Fitting a nanobody to aminoacrylate peracid reductase

The surface this nanobody covers on aminoacrylate peracid reductase is made almost entirely of loops. Three stretches of the target chain meet there, mixing charged side chains with aromatic and aliphatic ones.

Target sequence: MTIQRIRPSSRFCEVSIHNGVAYFAGQVPETTVEKNAYEQTKEVLSLIDQLLVEIGSHKSHILNAQVFLADMQDYAQFNQAWDEWVDVENPPSRATVEAKLAISAWKVEIVITAAV

Starting nanobody: EVQLVESGGGLVQPGGSLRLSCAASGRTFSTLNSGWFRQAPGQEREFVALIFKSGNYTDYSDSAKGRFTISRDNAKNTVYLQMNSLKPEDTGVYFCAAFDRHSGYWDYWGQGTQVTVSS

Predicted structure:
Amino acid sequence: MTIQRIRPSSRFCEVSIHNGVAYFAGQVPETTVEKNAYEQTKEVLSLIDQLLVEIGSHKSHILNAQVFLADMQDYAQFNQAWDEWVDVENPPSRATVEAKLAISAWKVEIVITAAV
Amino acid sequence: EVQLVESGGGLVQPGGSLRLSCAASGRTFSTLNSGWFRQAPGQEREFVALIFKSGNYTDYSDSAKGRFTISRDNAKNTVYLQMNSLKPEDTGVYFCAAFDRHSGYWDYWGQGTQVTVSS
Repeated sequence: MTIQRIRPSSRFCEVSIHNGVAYFAGQVPETTVEKNAYEQTKEVLSLIDQLLVEIGSHKSHILNAQVFLADMQDYAQFNQAWDEWVDVENPPSRATVEAKLAISAWKVEIVITAAV
Repeated sequence: EVQLVESGGGLVQPGGSLRLSCAASGRTFSTLNSGWFRQAPGQEREFVALIFKSGNYTDYSDSAKGRFTISRDNAKNTVYLQMNSLKPEDTGVYFCAAFDRHSGYWDYWGQGTQVTVSS
């Protein structure tokens, strides 16, 4: 039984993979922190795409997405970026909730699992 | 790992200025977002200021806005807090702190430098 870990540190890793399923650390914006939720979501989704490529997967293989929004008033802007990005033939299951995020600049955080 | 060392604290009269420095070692500082917290005796540590590693975003507590300026010099692995118009309520230990996006939280802390504002 083997668990692959991508970029582990002393506290956590970016992705854990076991039995054909990848579990991602939460993804947050880094370069768009001064911008609105639409732009922050675009960045977060691009970071997810990069990790998917790194592990040999694709957004069509995402199983579940847990979305945390700092403010539910951003739901429409979040969905605008999501709808432009999502594979409409293979959408993941999704939950979207409001949560105070660890850094006030972050408007969105997304945690996914994906098939590998 | 990273070590953070603050300097520049001291005793200053109300209305005065101080510039705090935070030098980072052990890891490339350009990969870290940085900030300042402070703690008065008997009080909880409170947020003062934040600067992202790119320098493209800063944030301040309500008490710091307009009086304090955070900045960074990635070539020197240093973050600064310029504190102007100091008040007695600014008295406390000032801590440098840092994180990266993978931690998502303030994981790295300095030992603190004392700032005392009194006549």

On the target, the first stretch runs from P8 to F12, with E14 on the adjoining strand. The second spans A25 to E34, and the third A102 to W106. Every structure and every effect on binding described here comes from computation, not measurement.

Each candidate makes a few swaps in the binder's recognition loops (CDR1, CDR2 and CDR3) and is compared with the reference, the best design so far. The starting nanobody is the first reference. It has no reliable placement on the target, so its contacts are unknown.

Candidate 1, K53D+D107Y, is predicted to weaken binding. It reverses a charge in CDR2 and trades a CDR3 acid for an aromatic ring, but neither design is placed well enough for contacts to explain the loss.

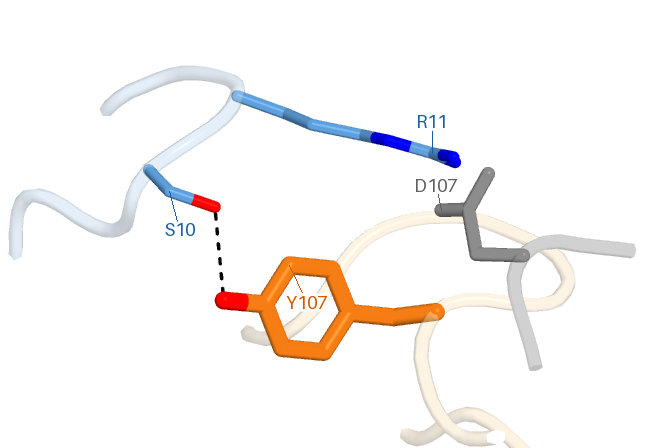
Binder swap D107Y near target S10 and R11, with the old side chain gray, the new one orange and target residues blue. Only one of the repeated predictions is pictured each time, with dashes for its possible hydrogen bonds; some don't hold up in repeat predictions, and the text doesn't count them.

Candidate 2, D59N+H102Y+G104E, gives a predicted loss. CDR2 gives up an acid, while CDR3 gains a larger ring and a glutamate in place of flexible glycine. Placement stays uncertain.

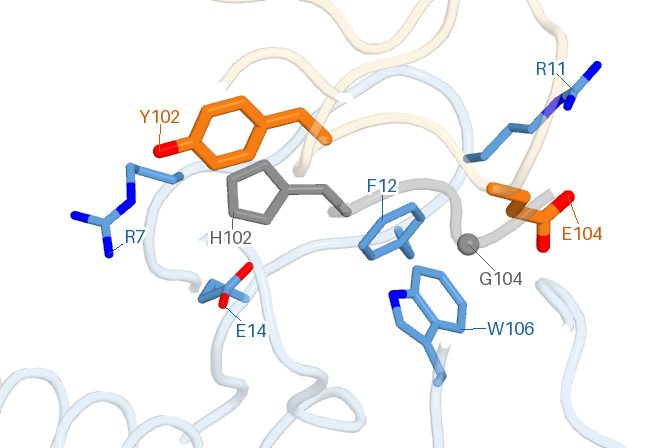
Binder swaps H102Y+G104E beside target R11, F12, E14 and W106.

With candidate 3, R101N+S103Y+D107W, the modelled interface deteriorates. CDR3 loses two charges and takes on two bulky aromatics, without settling on the target.

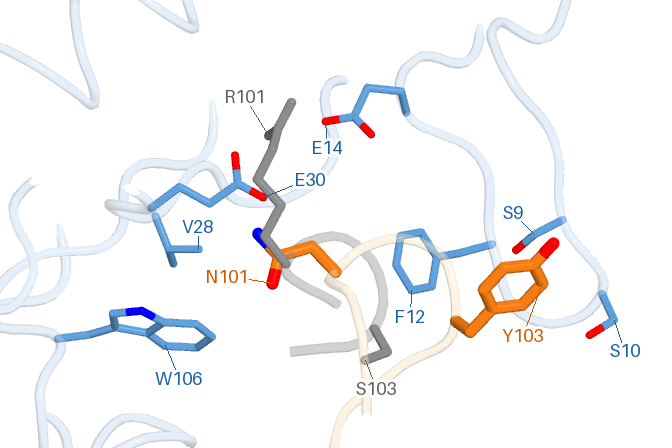
Binder swaps R101N+S103Y among target F12, E14, E30 and W106.

Candidate 4, Y57F+F99T+S103G, is expected to reduce affinity. It removes a hydroxyl from CDR2, and a ring and a serine side chain from CDR3. There are no dependable contacts to show which matters.

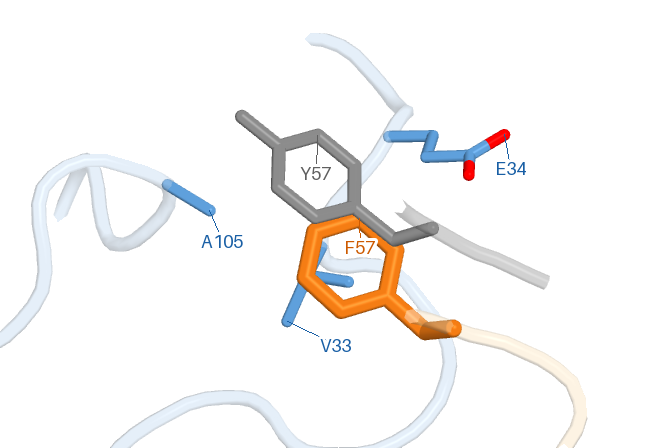
Binder swap Y57F with target V33, E34 and A105.

Candidate 5, Y57N+S103G, leaves predicted binding about the same. A small amide replaces the CDR2 ring and CDR3 gains a glycine, but the placement remains unresolved and neither swap is kept.

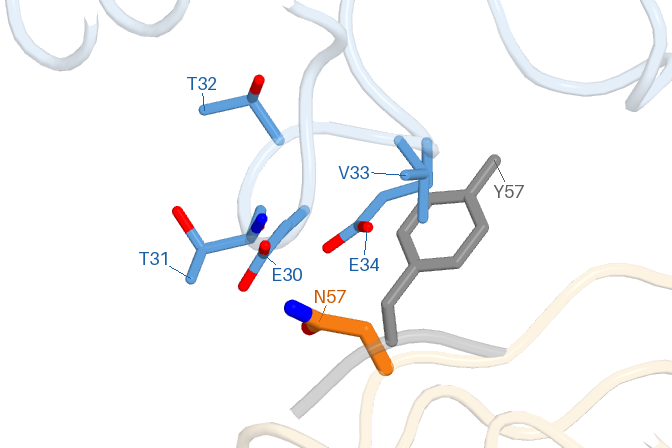
Binder swap Y57N near target E30 to E34, with the old binder superimposed on the new pose.

In candidate 6, L50F+F52M+Y57F, the modelled interaction gets weaker. All three new CDR2 side chains are hydrophobic, yet this reshuffling of greasy surfaces produces no clear binding mode.

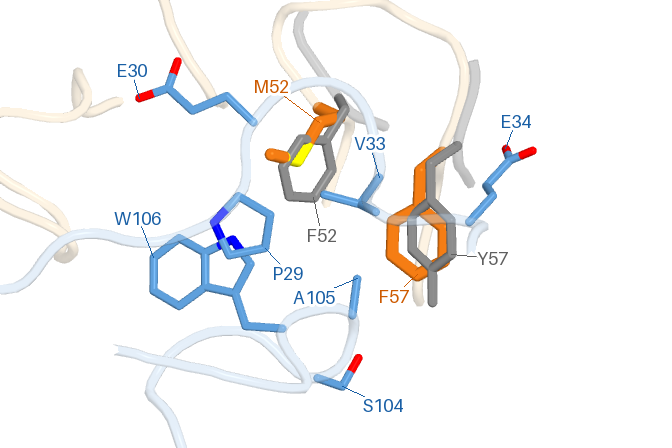
Binder swaps F52M+Y57F with target V33, E34, A105 and W106.

Candidate 7, Y57R+D107E, brings a predicted loss. It puts a positive charge in CDR2 and lengthens a CDR3 acid by one carbon. Whether either finds a partner is unknown.

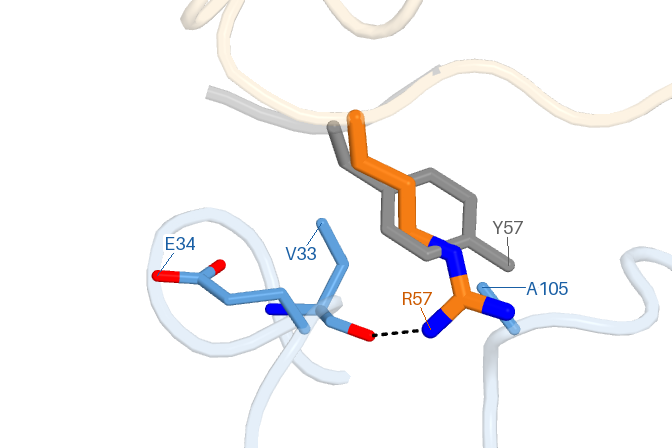
Binder swap Y57R beside target V33, E34 and A105.

Candidate 8, N56H+F99Y, is predicted to weaken binding. CDR2 gains an imidazole and a CDR3 ring gains a hydroxyl, in a complex still too uncertain to interpret.

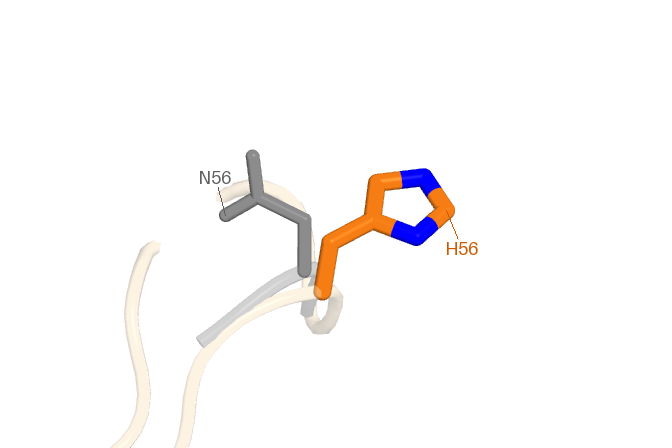
Binder swap N56H, with the old binder overlaid on the new pose and no target residue near enough to draw.

For candidate 9, F52Y+Y105K, affinity is expected to fall. The CDR2 ring becomes more polar and a CDR3 ring gives way to a flexible, charged chain, again without trustworthy contacts.

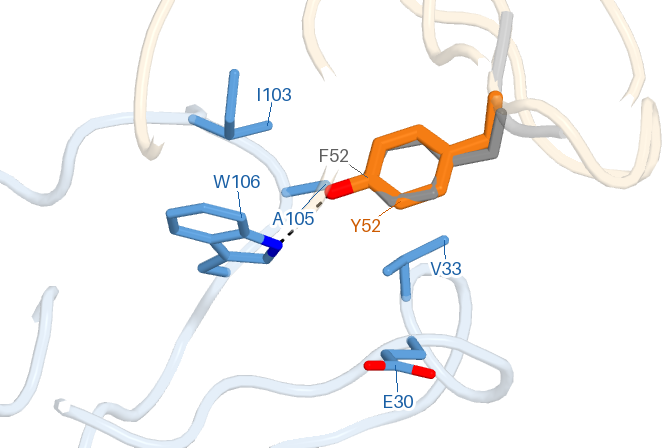
Binder swap F52Y among target V33, I103 and W106.

Under candidate 10, F52L+Y57I, the modelled interface deteriorates. Branched aliphatic chains replace two flat CDR2 rings, keeping hydrophobic character but changing shape. The placement is unsettled, and the starting nanobody remains the reference.

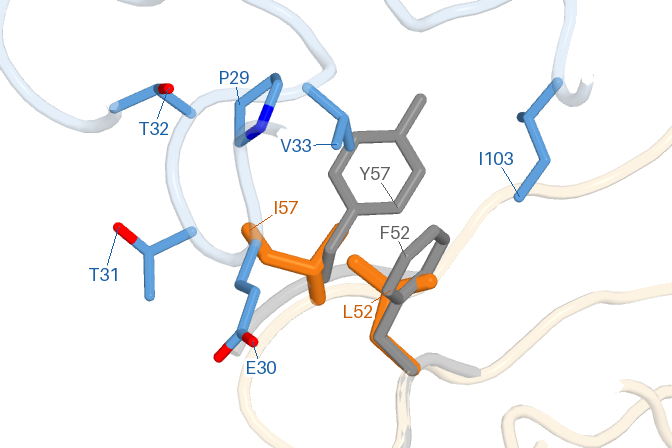
Binder swaps F52L+Y57I near target P29, V33 and I103, with the old binder laid onto the new pose.

Candidate 11, K53R+G55A+R101S, is predicted to strengthen binding and becomes the reference. The nanobody now has a credible placement. In CDR2, R53 forms a salt bridge with target E30, and in CDR3, S101 hydrogen bonds to the same glutamate. Binder A55 makes no consistent contact. Engaging one carboxylate from two loops may help fix the orientation, though no swap can be credited alone.

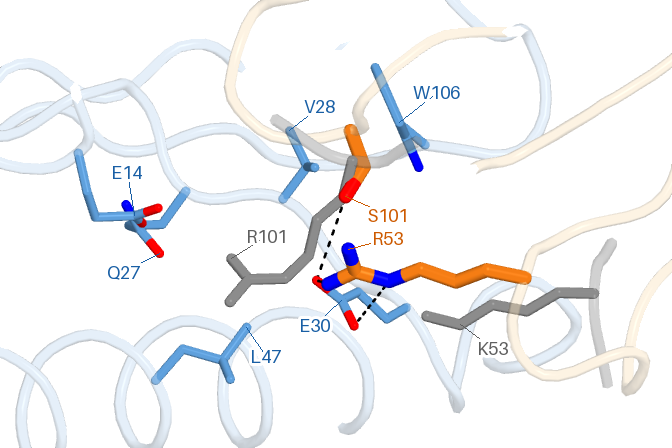
Binder swaps K53R+R101S with target E14, V28, E30 and W106.

Candidate 12, Y57H+F99V+Y105V, gives a large predicted loss. In the reference, binder Y57 lies against target V33, E34 and A105, binder F99 against target I103 and W106, and binder Y105 against target A102 and I103. With all three made smaller, the defined placement disappears. The replacements probably cannot cover this largely nonpolar surface as the broad rings do.

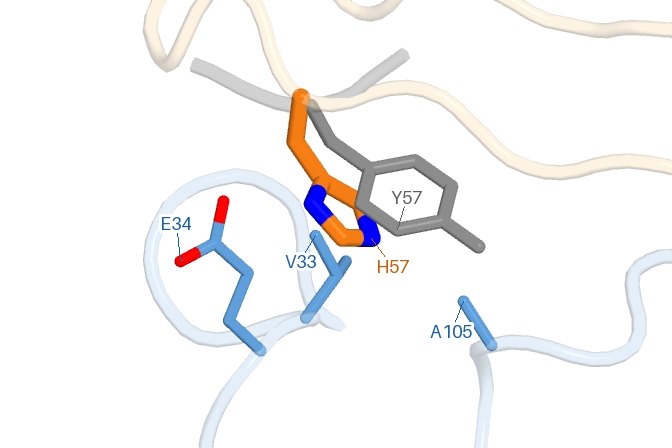
Binder swap Y57H next to target V33, E34 and A105.

Candidate 13, R53K+H102W+Y105F, is expected to reduce affinity sharply. The swaps alter the arginine paired with target E30, the histidine that touches and hydrogen bonds to target E14, and the tyrosine resting on target A102 and I103. No reliable placement survives. Tryptophan may be too large for the histidine's site, but the two milder swaps could also contribute.

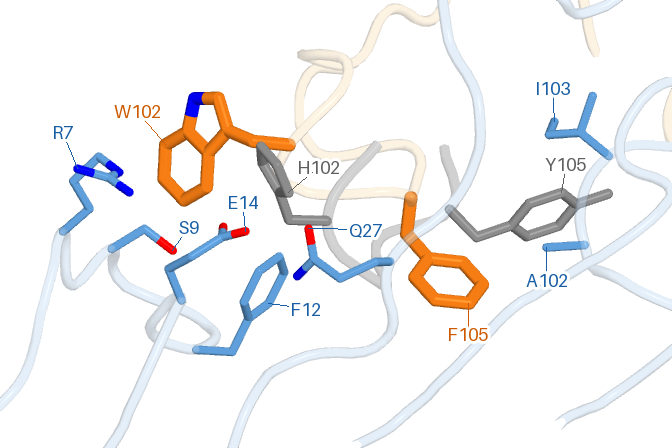
Binder swaps H102W+Y105F with target F12, E14, A102 and I103.

With candidate 14, N33L+S101K+S103A, the modelled interaction gets much stronger, and this design becomes the reference. In CDR1, N33 has no steady partner, whereas L33 meets target I103. In CDR3, K101 replaces serine's hydrogen bond to target E30 with a salt bridge, and A103 trades a hydrogen bond to the backbone of target G26 for contact with target F12.

The nanobody also shifts. Its L32 now rests on target E30 and W106, and its A55 on target T31, while its R53 loses the bridge to target E30 and its Y105 leaves target I103. The gain plausibly combines better hydrophobic matching with a relocated charge pair, but the three swaps' shares cannot be separated.

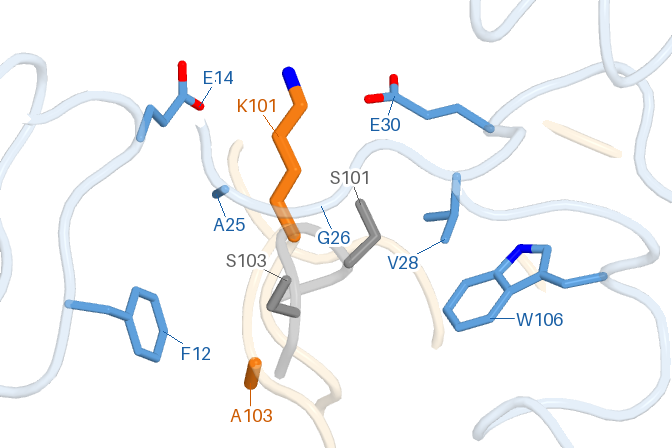
Binder swaps S101K+S103A among target F12, E14, G26 and E30.

Candidate 15, L32F+L50F+F99D, is predicted to weaken binding greatly. Rings replace binder L32, which sits against target E30 and W106, and binder L50, which only grazes target I103. An acid replaces the ring covering target A102, I103 and W106, and the placement becomes uncertain. Burying a charge there is likely costly, and the added rings may crowd their neighbours.

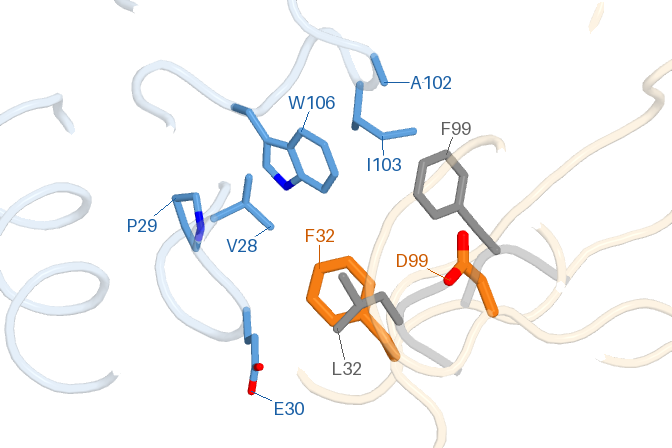
Binder swaps L32F+F99D near target E30, A102, I103 and W106.

Candidate 16, F52Y+K101I+G104A, produces a large predicted loss. In the reference, binder F52 nestles among target V33, I103 and W106, binder K101 pairs with target E30, and binder G104 just brushes target A102. The candidate has no dependable placement. Isoleucine cannot make the salt bridge, and a hydroxyl may suit the nonpolar cluster poorly, so there is more than one possible cause.

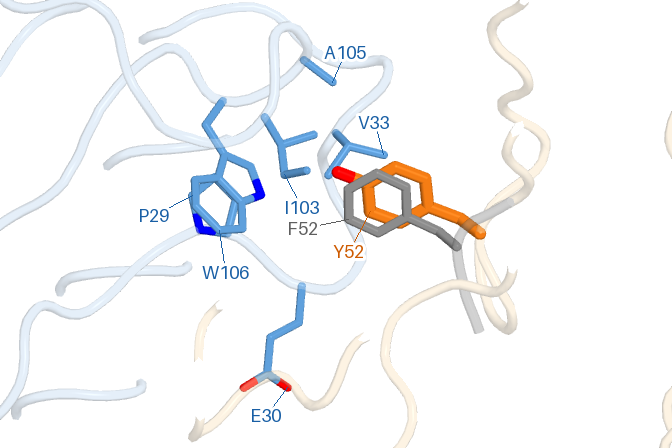
Binder swap F52Y beside target V33, I103, A105 and W106.

In candidate 17, D100E+G104Y+D107S, the modelled interface deteriorates. The new CDR3 tyrosine reaches target A102, W106 and E109, hydrogen bonding to E109 and the A102 backbone. Binder K101 and Y105 also gain packing against target E30 and R11, respectively. However, binder E100 only skims target S9, where D100 leans on target F12, and binder S107 loses the salt bridge to target R11. The lost interactions appear to outweigh the new ones: added contacts need not make a better design.

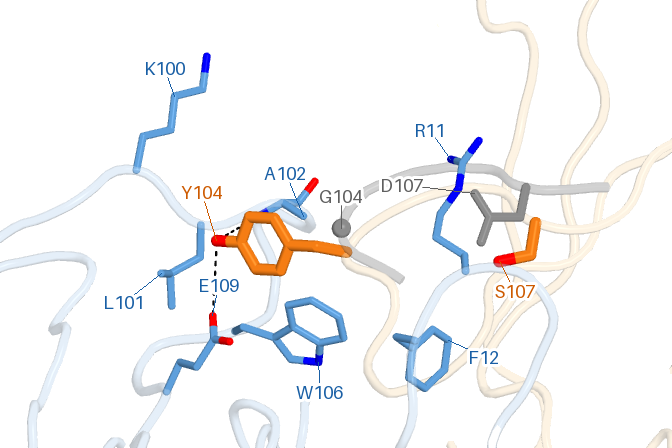
Binder swaps G104Y+D107S with target R11, A102, W106 and E109.

Candidate 18, T31I+S34M, is expected to enhance affinity and becomes the reference. Two small polar CDR1 residues become hydrophobic. Neither position steadily touches the target before or after, so contacts do not explain the gain. Better packing within the nanobody, on either side of its L32 and L33, is one possibility.

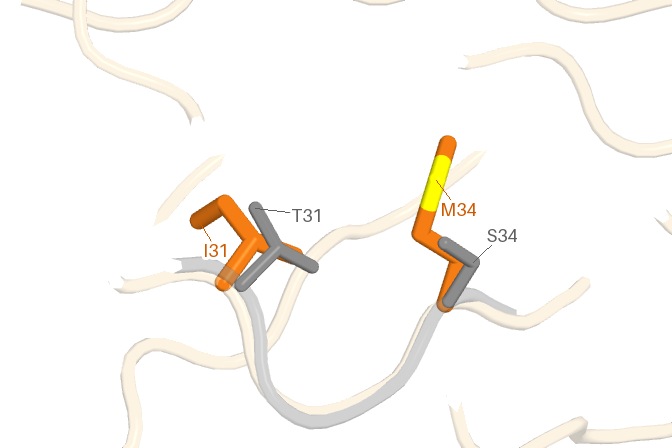
Binder swaps T31I+S34M, with no target residue close enough to be shown.

With candidate 19, R27L+L32I+F52Y, the modelled interaction gets much weaker. Leucine's side chain cannot offer a hydrogen bond like the one between binder R27 and the backbone of target P8. Isoleucine changes the shape presented to target E30 and W106, and tyrosine again brings a hydroxyl toward target V33, I103 and W106. The placement is no longer reliable, and any of these changes could be responsible.

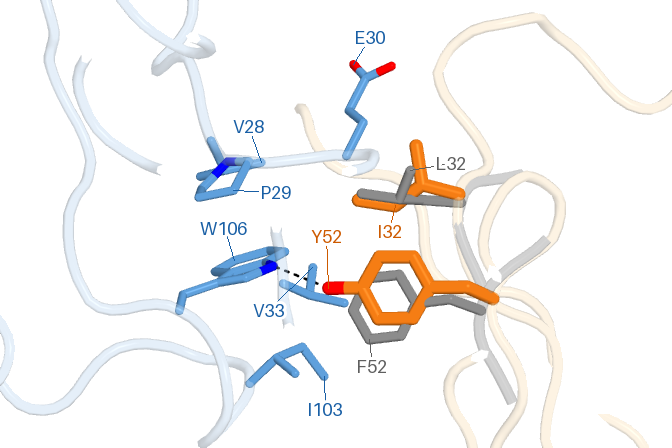
Binder swaps L32I+F52Y among target E30, V33, I103 and W106.

The best design overall is candidate 18, a large predicted gain over the start, with an interface modelled at moderate confidence. It carries T31I+N33L+S34M+K53R+G55A+R101K+S103A, accumulated through candidates 11, 14 and 18.

Final nanobody: EVQLVESGGGLVQPGGSLRLSCAASGRTFSILLMGWFRQAPGQEREFVALIFRSANYTDYSDSAKGRFTISRDNAKNTVYLQMNSLKPEDTGVYFCAAFDKHAGYWDYWGQGTQVTVSS

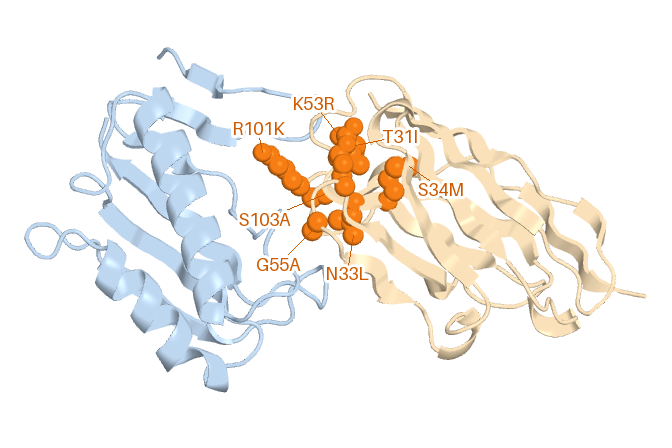
The whole final complex, with the target pale blue, the binder pale orange and side chains that differ from the start as orange spheres.

For this target, the predictions favor hydrophobic cover around target I103 and W106, supplied by binder leucines at 32 and 33 and phenylalanines at 52 and 99. Binder A55 and Y57 extend that cover toward target T31 and V33, and a small alanine at binder 103 joins D100 against target F12. Hydrophobic residues at binder 31 and 34 are favored as a pair, despite making no steady contact.

Around this core, the predictions favor well-placed polar partners: binder K101 bridging target E14 and E30, binder H102 hydrogen bonding to target E14 and the G26 backbone, binder D107 pairing with target R11, and binder R27 reaching the backbone of target P8. Positive charge at binder 101 seems insufficient alone, since the starting nanobody already has arginine there.

The predictions argue against shrinking the contacting rings together, adding polarity at binder 52 or 99, enlarging binder 102, or giving up the salt bridges of binder 101 and 107. Because every swap arrives in a group, these cautions are patterns across candidates and not isolated effects.